Designing a minibinder for a Bacteroides endonuclease

The surface this binder covers lies at the C-terminal end of an endonuclease from Bacteroides, where a short helix runs into the closing strand and another helix sits alongside. It mixes small and branched hydrophobic side chains with exposed backbone and a few charges. The binder is a 66-residue helical protein. All structures and changes in binding described here come from computation, not from experiment.

The target sequence, possibly a single domain of the enzyme: MKDKDFKRLEHKYKNYRKYSDGKEIAYGYRPDYVLYQEKEYIIFEFESGSSRKTFVGDMIKAAHFLRNERSGILVLVISLTEKVRDIASIAAHLRPYFEWVKNITKLNKIYIIDINAYYNGQRTLEVELPEFLEQVVMID

The starting binder: QSPKTTPAEDAEVEREAREFEALRRARGLLGSAAFRRYQNLLYTFRGSKSPESAAVLQRLMRREAQ

The two are predicted to dock like this:
Amino acid sequence: MKDKDFKRLEHKYKNYRKYSDGKEIAYGYRPDYVLYQEKEYIIFEFESGSSRKTFVGDMIKAAHFLRNERSGILVLVISLTEKVRDIASIAAHLRPYFEWVKNITKLNKIYIIDINAYYNGQRTLEVELPEFLEQVVMID
Amino acid sequence: QSPKTTPAEDAEVEREAREFEALRRARGLLGSAAFRRYQNLLYTFRGSKSPESAAVLQRLMRREAQ
Repeated sequence: MKDKDFKRLEHKYKNYRKYSDGKEIAYGYRPDYVLYQEKEYIIFEFESGSSRKTFVGDMIKAAHFLRNERSGILVLVISLTEKVRDIASIAAHLRPYFEWVKNITKLNKIYIIDINAYYNGQRTLEVELPEFLEQVVMID
Repeated sequence: QSPKTTPAEDAEVEREAREFEALRRARGLLGSAAFRRYQNLLYTFRGSKSPESAAVLQRLMRREAQ
């Protein structure tokens, strides 16, 4: 799956509306897709062939955006590689850095999910419904 | 802040996890997709200690133990 294909998927969370689909929403910050309602944001990043440094960057940029009156969730949708075979290893890498930012920003949790679990070729799983929660690793 | 599971609830989840792992080992299913999902959910529960994460993990274990 390419980044442009990911941005065209229907991403779902309750009745939240699309805030952006890859446009710059703050200086230097262009997440792949964002849903929102009032002051709550669901930020989606699709990563394919990406390094651990990229995941840290995704988290830091989301945490920086989710300050003051903004709060929300980061959903990392991952196309796994031969060397990174599971999403728990990504979560383990992110957790010490999440511990630094969680008390000084309003990034409340991170979901990590395999793209093949998130999207079956016809539809995506709705964030936080039981079928989505079964497929993720969560950091909070 | 999300609510947390109690120590009694934690102990029950961990007991179920030990039984599930033993069953999967005995059946030769430690390499399955379902076992990988179990490992992810166990990691989530241990990190979160939330009733939601416990419920999702327990549902999977009970379904896959059949």

At the outset, the binder's second helix supplies R37, N40, L41, Y43, T44 and S48, which meet the target's I87, A91, A92 and R95 and its terminal stretch from E134 to D140. The third helix adds V56 against the target's L133, and R59, L60 and R63 around its E134. Each variant is built on the running best and compared with it. Every replacement is in the binder.

1. The first variant combines T5S, Y43R, T44S and Q58R. Y43 lies against the target's A91, A92 and V137 and hydrogen-bonds to R95 and the A92 backbone, while T44 rests on M138 and hydrogen-bonds to its backbone. T5, in a loop, and Q58, in the third helix, have no lasting contact. Computed binding goes down sharply, and the model cannot place the variant with confidence. Trading an aromatic ring for a positive charge near the target's R95 is a plausible cause, but the replacements cannot be separated.

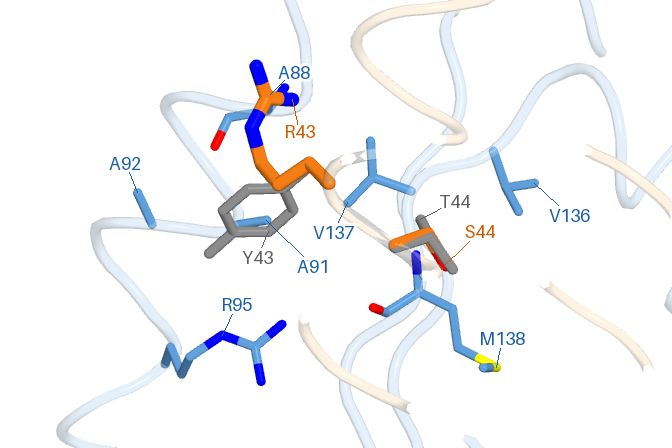
Y43R and T44S, overlaid on the earlier pose near A91, A92, R95 and M138, with old side chains gray, new ones orange and target residues blue. Here and below, any dashes link polar atoms that lie close in one sampled model; the text counts only contacts that most of the models share.

2. Next come N40H, T44F, G47H and R63H. N40 sits against the target's I87 and V137, T44 holds M138, G47 only grazes R95 and D140, and R63 forms a salt bridge with E134. The result is a large drop in computed binding, with no reliable pose. Rings at 40, 44 and 47 may crowd the contact face of the second helix, and a mostly neutral histidine is a poor substitute for arginine beside a glutamate.

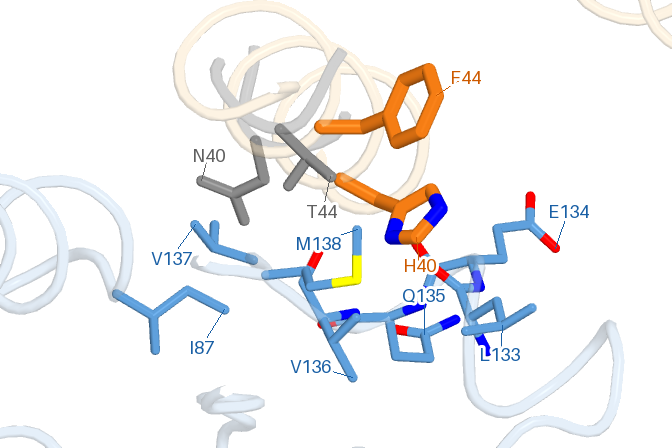
N40H and T44F on the earlier pose, with the target's I87, V137 and M138.

3. K4A and T5V alter loop residues with no stable hold on the target, while N40R and T44S alter those touching I87, V137 and M138. Computed binding falls steeply, and the placement is uncertain. The interface changes are the likelier culprits: arginine brings length and charge to a hydrophobic patch, and serine keeps threonine's hydroxyl but lacks its methyl group.

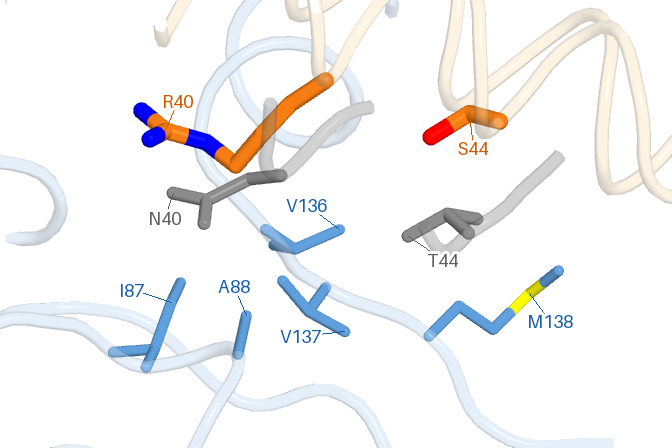
N40R and T44S on the earlier pose, beside the target's I87, V137 and M138.

4. N40H now appears alone, replacing the small amide that lies against the target's I87 and V137. Down goes computed binding, by a wide margin, and no trustworthy complex emerges. This replacement is therefore damaging by itself, perhaps because the ring needs more room than the site offers.

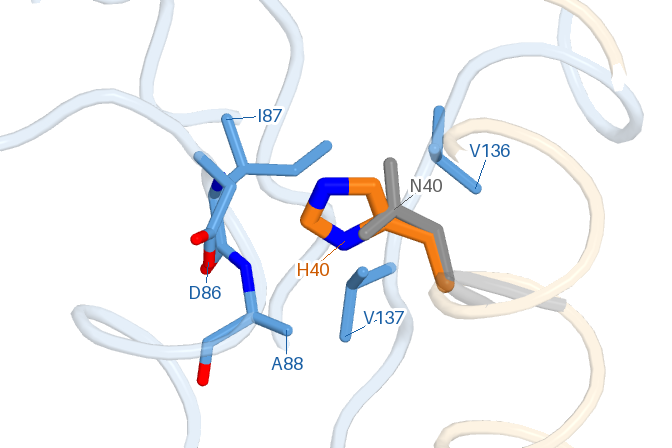
N40H on the earlier pose, with the target's I87, A88 and V137.

5. L42Q changes a leucine in the second helix that makes no persistent contact with the target. Computed binding goes down heavily, leaving the pose unresolved. The interface contacts do not explain this, though leucine might help the binder's own helices hold together.

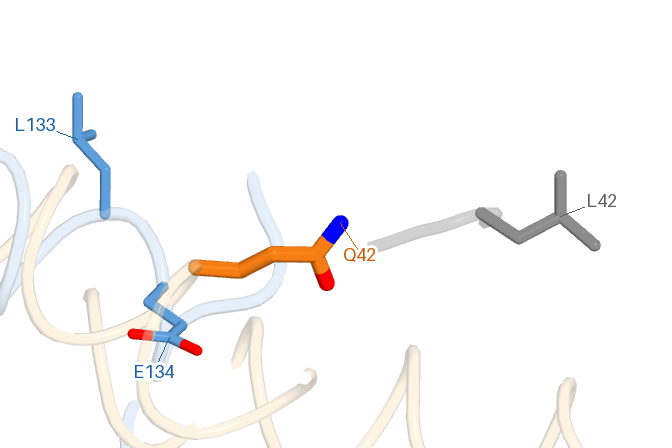
L42Q on the earlier pose, with the target's L133 and E134.

6. R59Q replaces a third-helix arginine that, like R63, forms a salt bridge with the target's E134. Computed binding goes up, and this variant becomes the running best. Q59 has no regular contact with the target, and L60 also stops resting on E134. Lost contacts do not account for a gain. Possibly E134 is served well enough by R63, and another long cation nearby only competes with it.

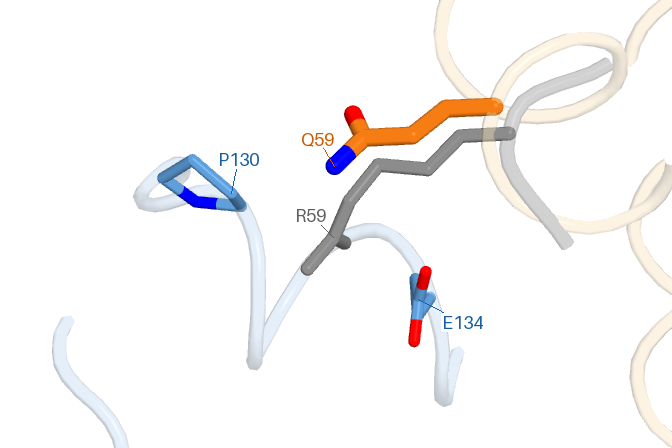
R59Q, shown with the target's P130 and E134.

7. With Q59 carried forward, A33P puts proline in the second helix in place of an alanine that has no steady partner on the target. There is a large fall in computed binding, and the model finds no convincing arrangement. No lost contact at this position explains it. Proline restricts the backbone and could shift how the helix begins, but that is conjecture.

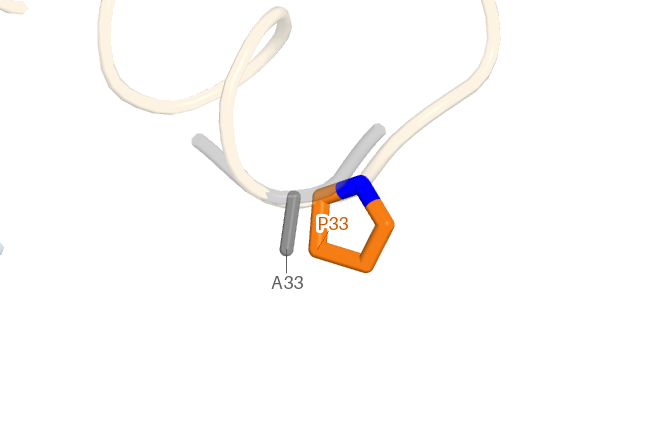
A33P, with no target residue near enough to be drawn.

8. N40M offers a flexible hydrophobic side chain where asparagine meets the target's I87 and V137. Computed binding drops far below that of the running best, without a dependable pose. Methionine might seem a natural match for these neighbours, yet it fares as histidine did. The site probably favors asparagine's compact shape or its polar amide over extra hydrophobic bulk.

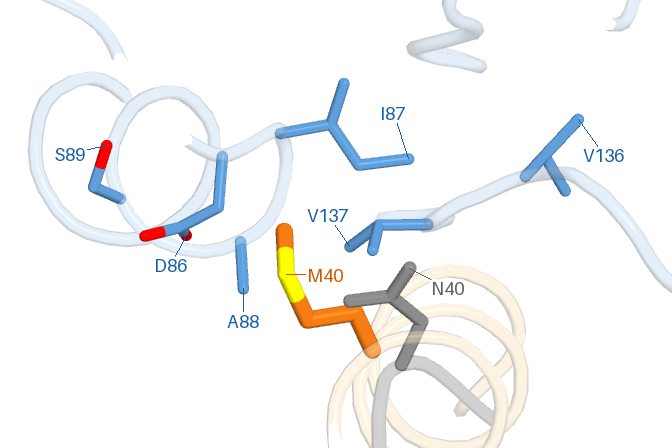
N40M on the earlier pose, near the target's I87, A88 and V137.

9. R63M replaces the third-helix arginine still paired with the target's E134. Computed binding goes down a long way, and the binder's position becomes uncertain. Methionine keeps much of the length but none of the charge, which suggests that this salt bridge matters in a way the one from position 59 did not.

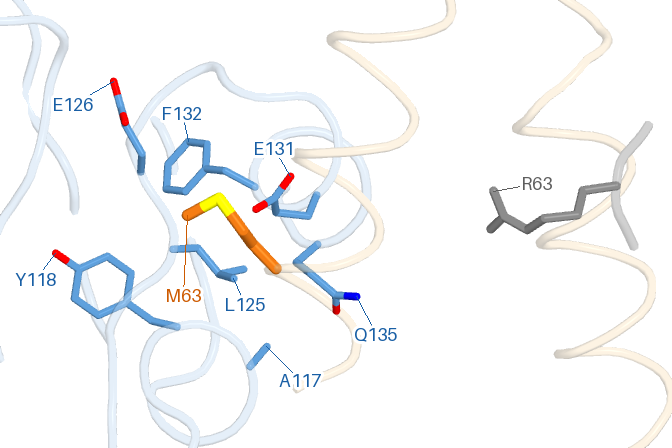
R63M on the earlier pose, with target residues including E131, F132 and Q135.

10. T44M changes the threonine that both lies against the target's M138 and hydrogen-bonds to its backbone. The loss in computed binding is large, and no pose can be trusted. Methionine is longer and has no hydroxyl, so it probably can neither fit as closely nor satisfy the exposed edge of the target's strand.

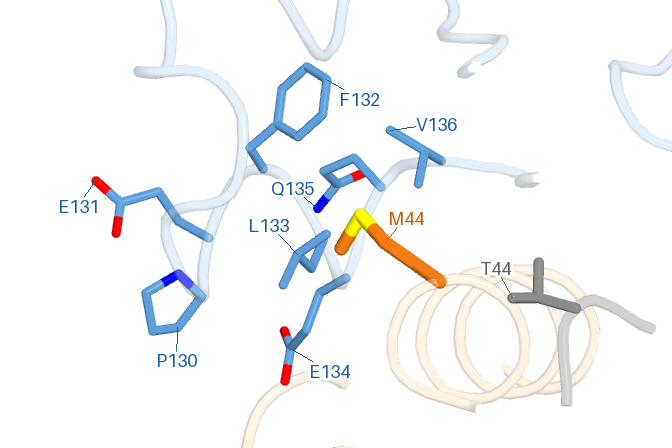
T44M on the earlier pose, with the target's L133, E134, Q135 and V136.

11. This variant brings together L41I, T44F, V56A and R63K. In the running best, L41 touches the target's E134, T44 holds M138, V56 touches L133 and E134, and R63 pairs with E134. Computed binding goes down steeply, with the docking left in doubt. Phenylalanine removes the hydroxyl at 44, isoleucine reshapes 41 and alanine shortens 56, while lysine keeps the charge at 63. T44F is a natural suspect after T44M, but it is not isolated here.

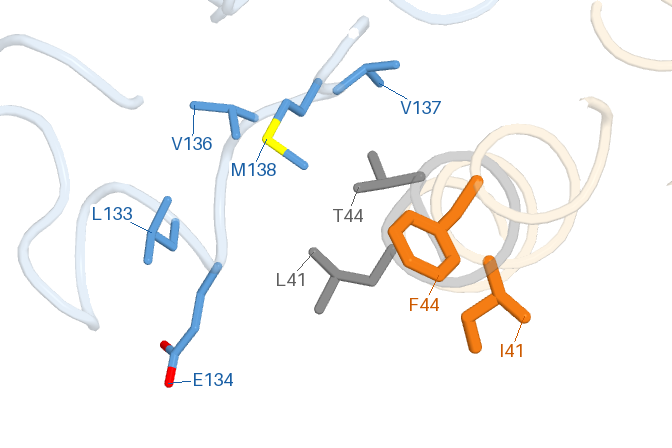
T44F and L41I, with the target's L133, E134, V137 and M138.

12. N40W, Y43S, T44V and R63N all change interface residues. N40 meets the target's I87 and V137, Y43 at this stage lies on A91 and V137, T44 holds M138, and R63 bridges to E134. A large decline in computed binding follows, and the model settles on no clear pose. Any of these could contribute: tryptophan adds bulk, serine removes the ring, valine mimics threonine's shape without its hydroxyl, and asparagine lacks arginine's charge and reach.

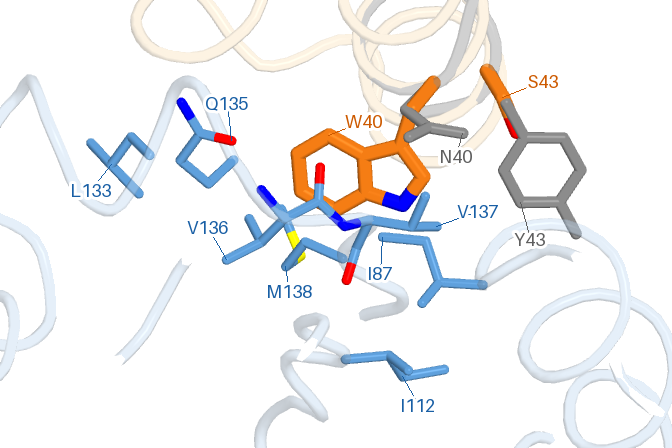
N40W and Y43S on the earlier pose, with the target's I87, V137 and M138.

13. N40R and T44S return, at the contacts with the target's I87, V137 and M138, now alongside L30R in a loop and Q58R in the third helix. Neither L30 nor Q58 has a lasting contact. Computed binding sinks well below the running best, and the complex is poorly defined. The same pair accompanied a large loss in variant 3, which points toward positions 40 and 44 without distinguishing them.

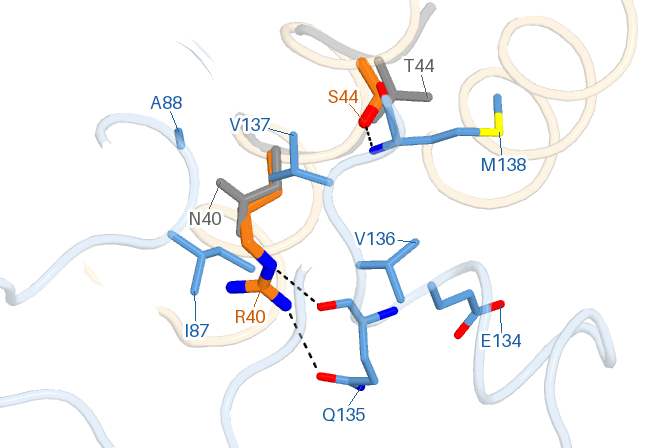
N40R and T44S, with the target's I87, V137 and M138.

14. S48F replaces the second-helix serine that hydrogen-bonds to D140, the last residue of the target sequence. Computed binding goes down greatly, and no credible placement remains. A phenyl ring cannot supply that bond, and it probably sits poorly beside a carboxylate that favors polar company.

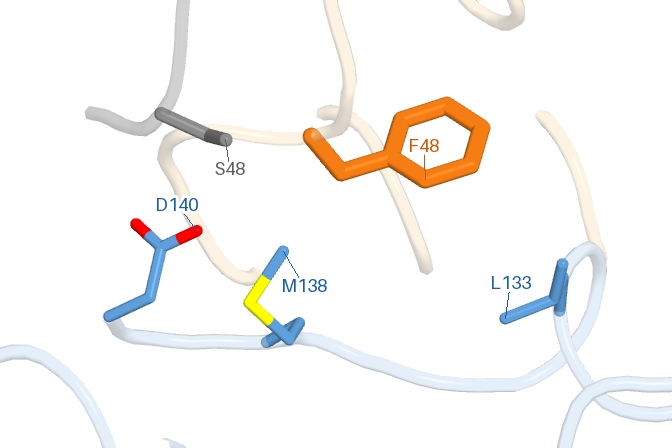
S48F on the earlier pose, with the target's L133, M138 and D140.

15. T44A shortens the threonine that lies on the target's M138 and bonds to its backbone. Computed binding falls a long way, again without an assured pose. Since both alanine and methionine do badly alone, excess size cannot be the whole story. Threonine's hydroxyl on a compact, branched side chain seems to be what suits the strand.

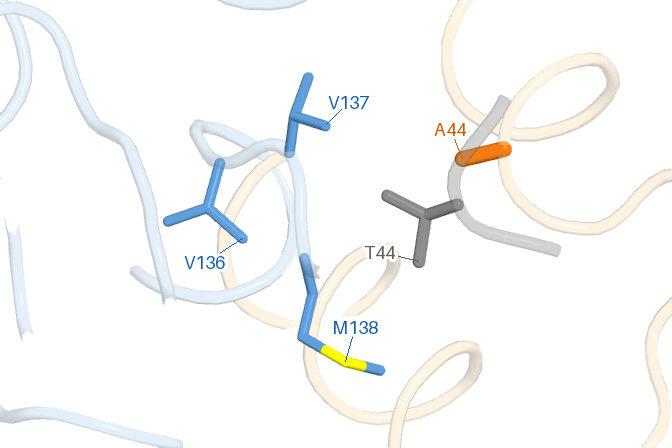
T44A on the earlier pose, beside the target's V136, V137 and M138.

16. A33P, L42Q, F45Y and R63K are made together. The first three change second-helix residues with no stable target contact, and the fourth changes the arginine paired with the target's E134. Computed binding goes up, making this the new running best. K63 keeps the salt bridge, while P33, Q42 and Y45 still form no lasting contacts. Elsewhere in the binder, R37 now lies against E134 and forms its own salt bridge to it, L60 regains its contact with E134, and V56 gives its own up. This rearrangement around the glutamate may underlie the gain, but no single replacement can take the credit. A33P and L42Q were each strongly unfavorable alone, so their effects evidently depend on the surrounding sequence.

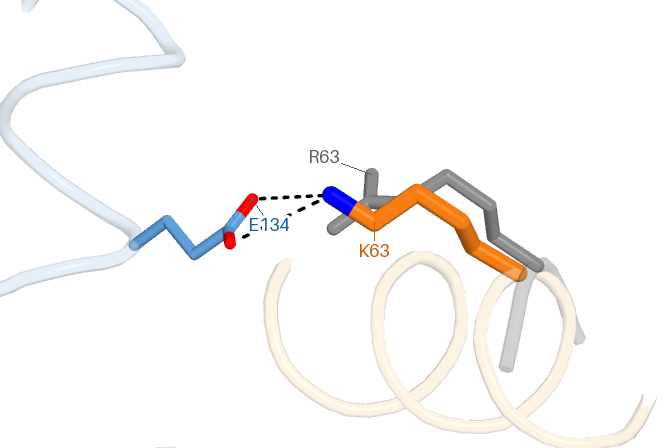
R63K, shown with the target's E134.

Variant 16 is the best design overall, carrying A33P, L42Q, F45Y, R59Q and R63K. Its predicted binding is far better than that of the starting design, and its interface is modelled with confidence.

The final binder: QSPKTTPAEDAEVEREAREFEALRRARGLLGSPAFRRYQNLQYTYRGSKSPESAAVLQQLMRKEAQ

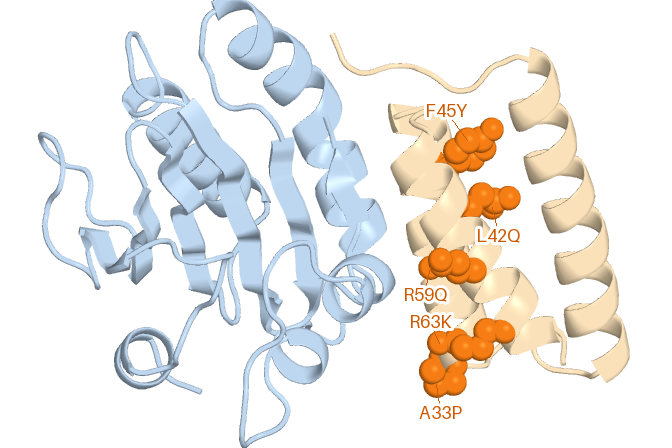
The whole final complex, with the target pale blue, the binder pale orange and side chains that differ from the start as orange spheres.

For this target, the predictions favor keeping the contact face of the binder's second helix intact: a compact asparagine at 40 against the target's I87 and V137, threonine at 44 for M138 and its backbone, and a small hydrogen-bonding serine at 48 for D140. Tyrosine at 43 covers A91, A92 and V137 and hydrogen-bonds to R95, although it was only ever changed alongside other residues. Around the target's E134, they favor positive side chains at binder positions 37 and 63, leucines at 41 and 60, and neutral glutamine over arginine at 59, with V56 resting on the neighbouring L133. They argue against larger residues at 40 and 48, any of the tested substitutes for T44, and loss of the charge at 63. Positions off the interface also call for care, since P33 and Q42 are favored only as part of the final combination.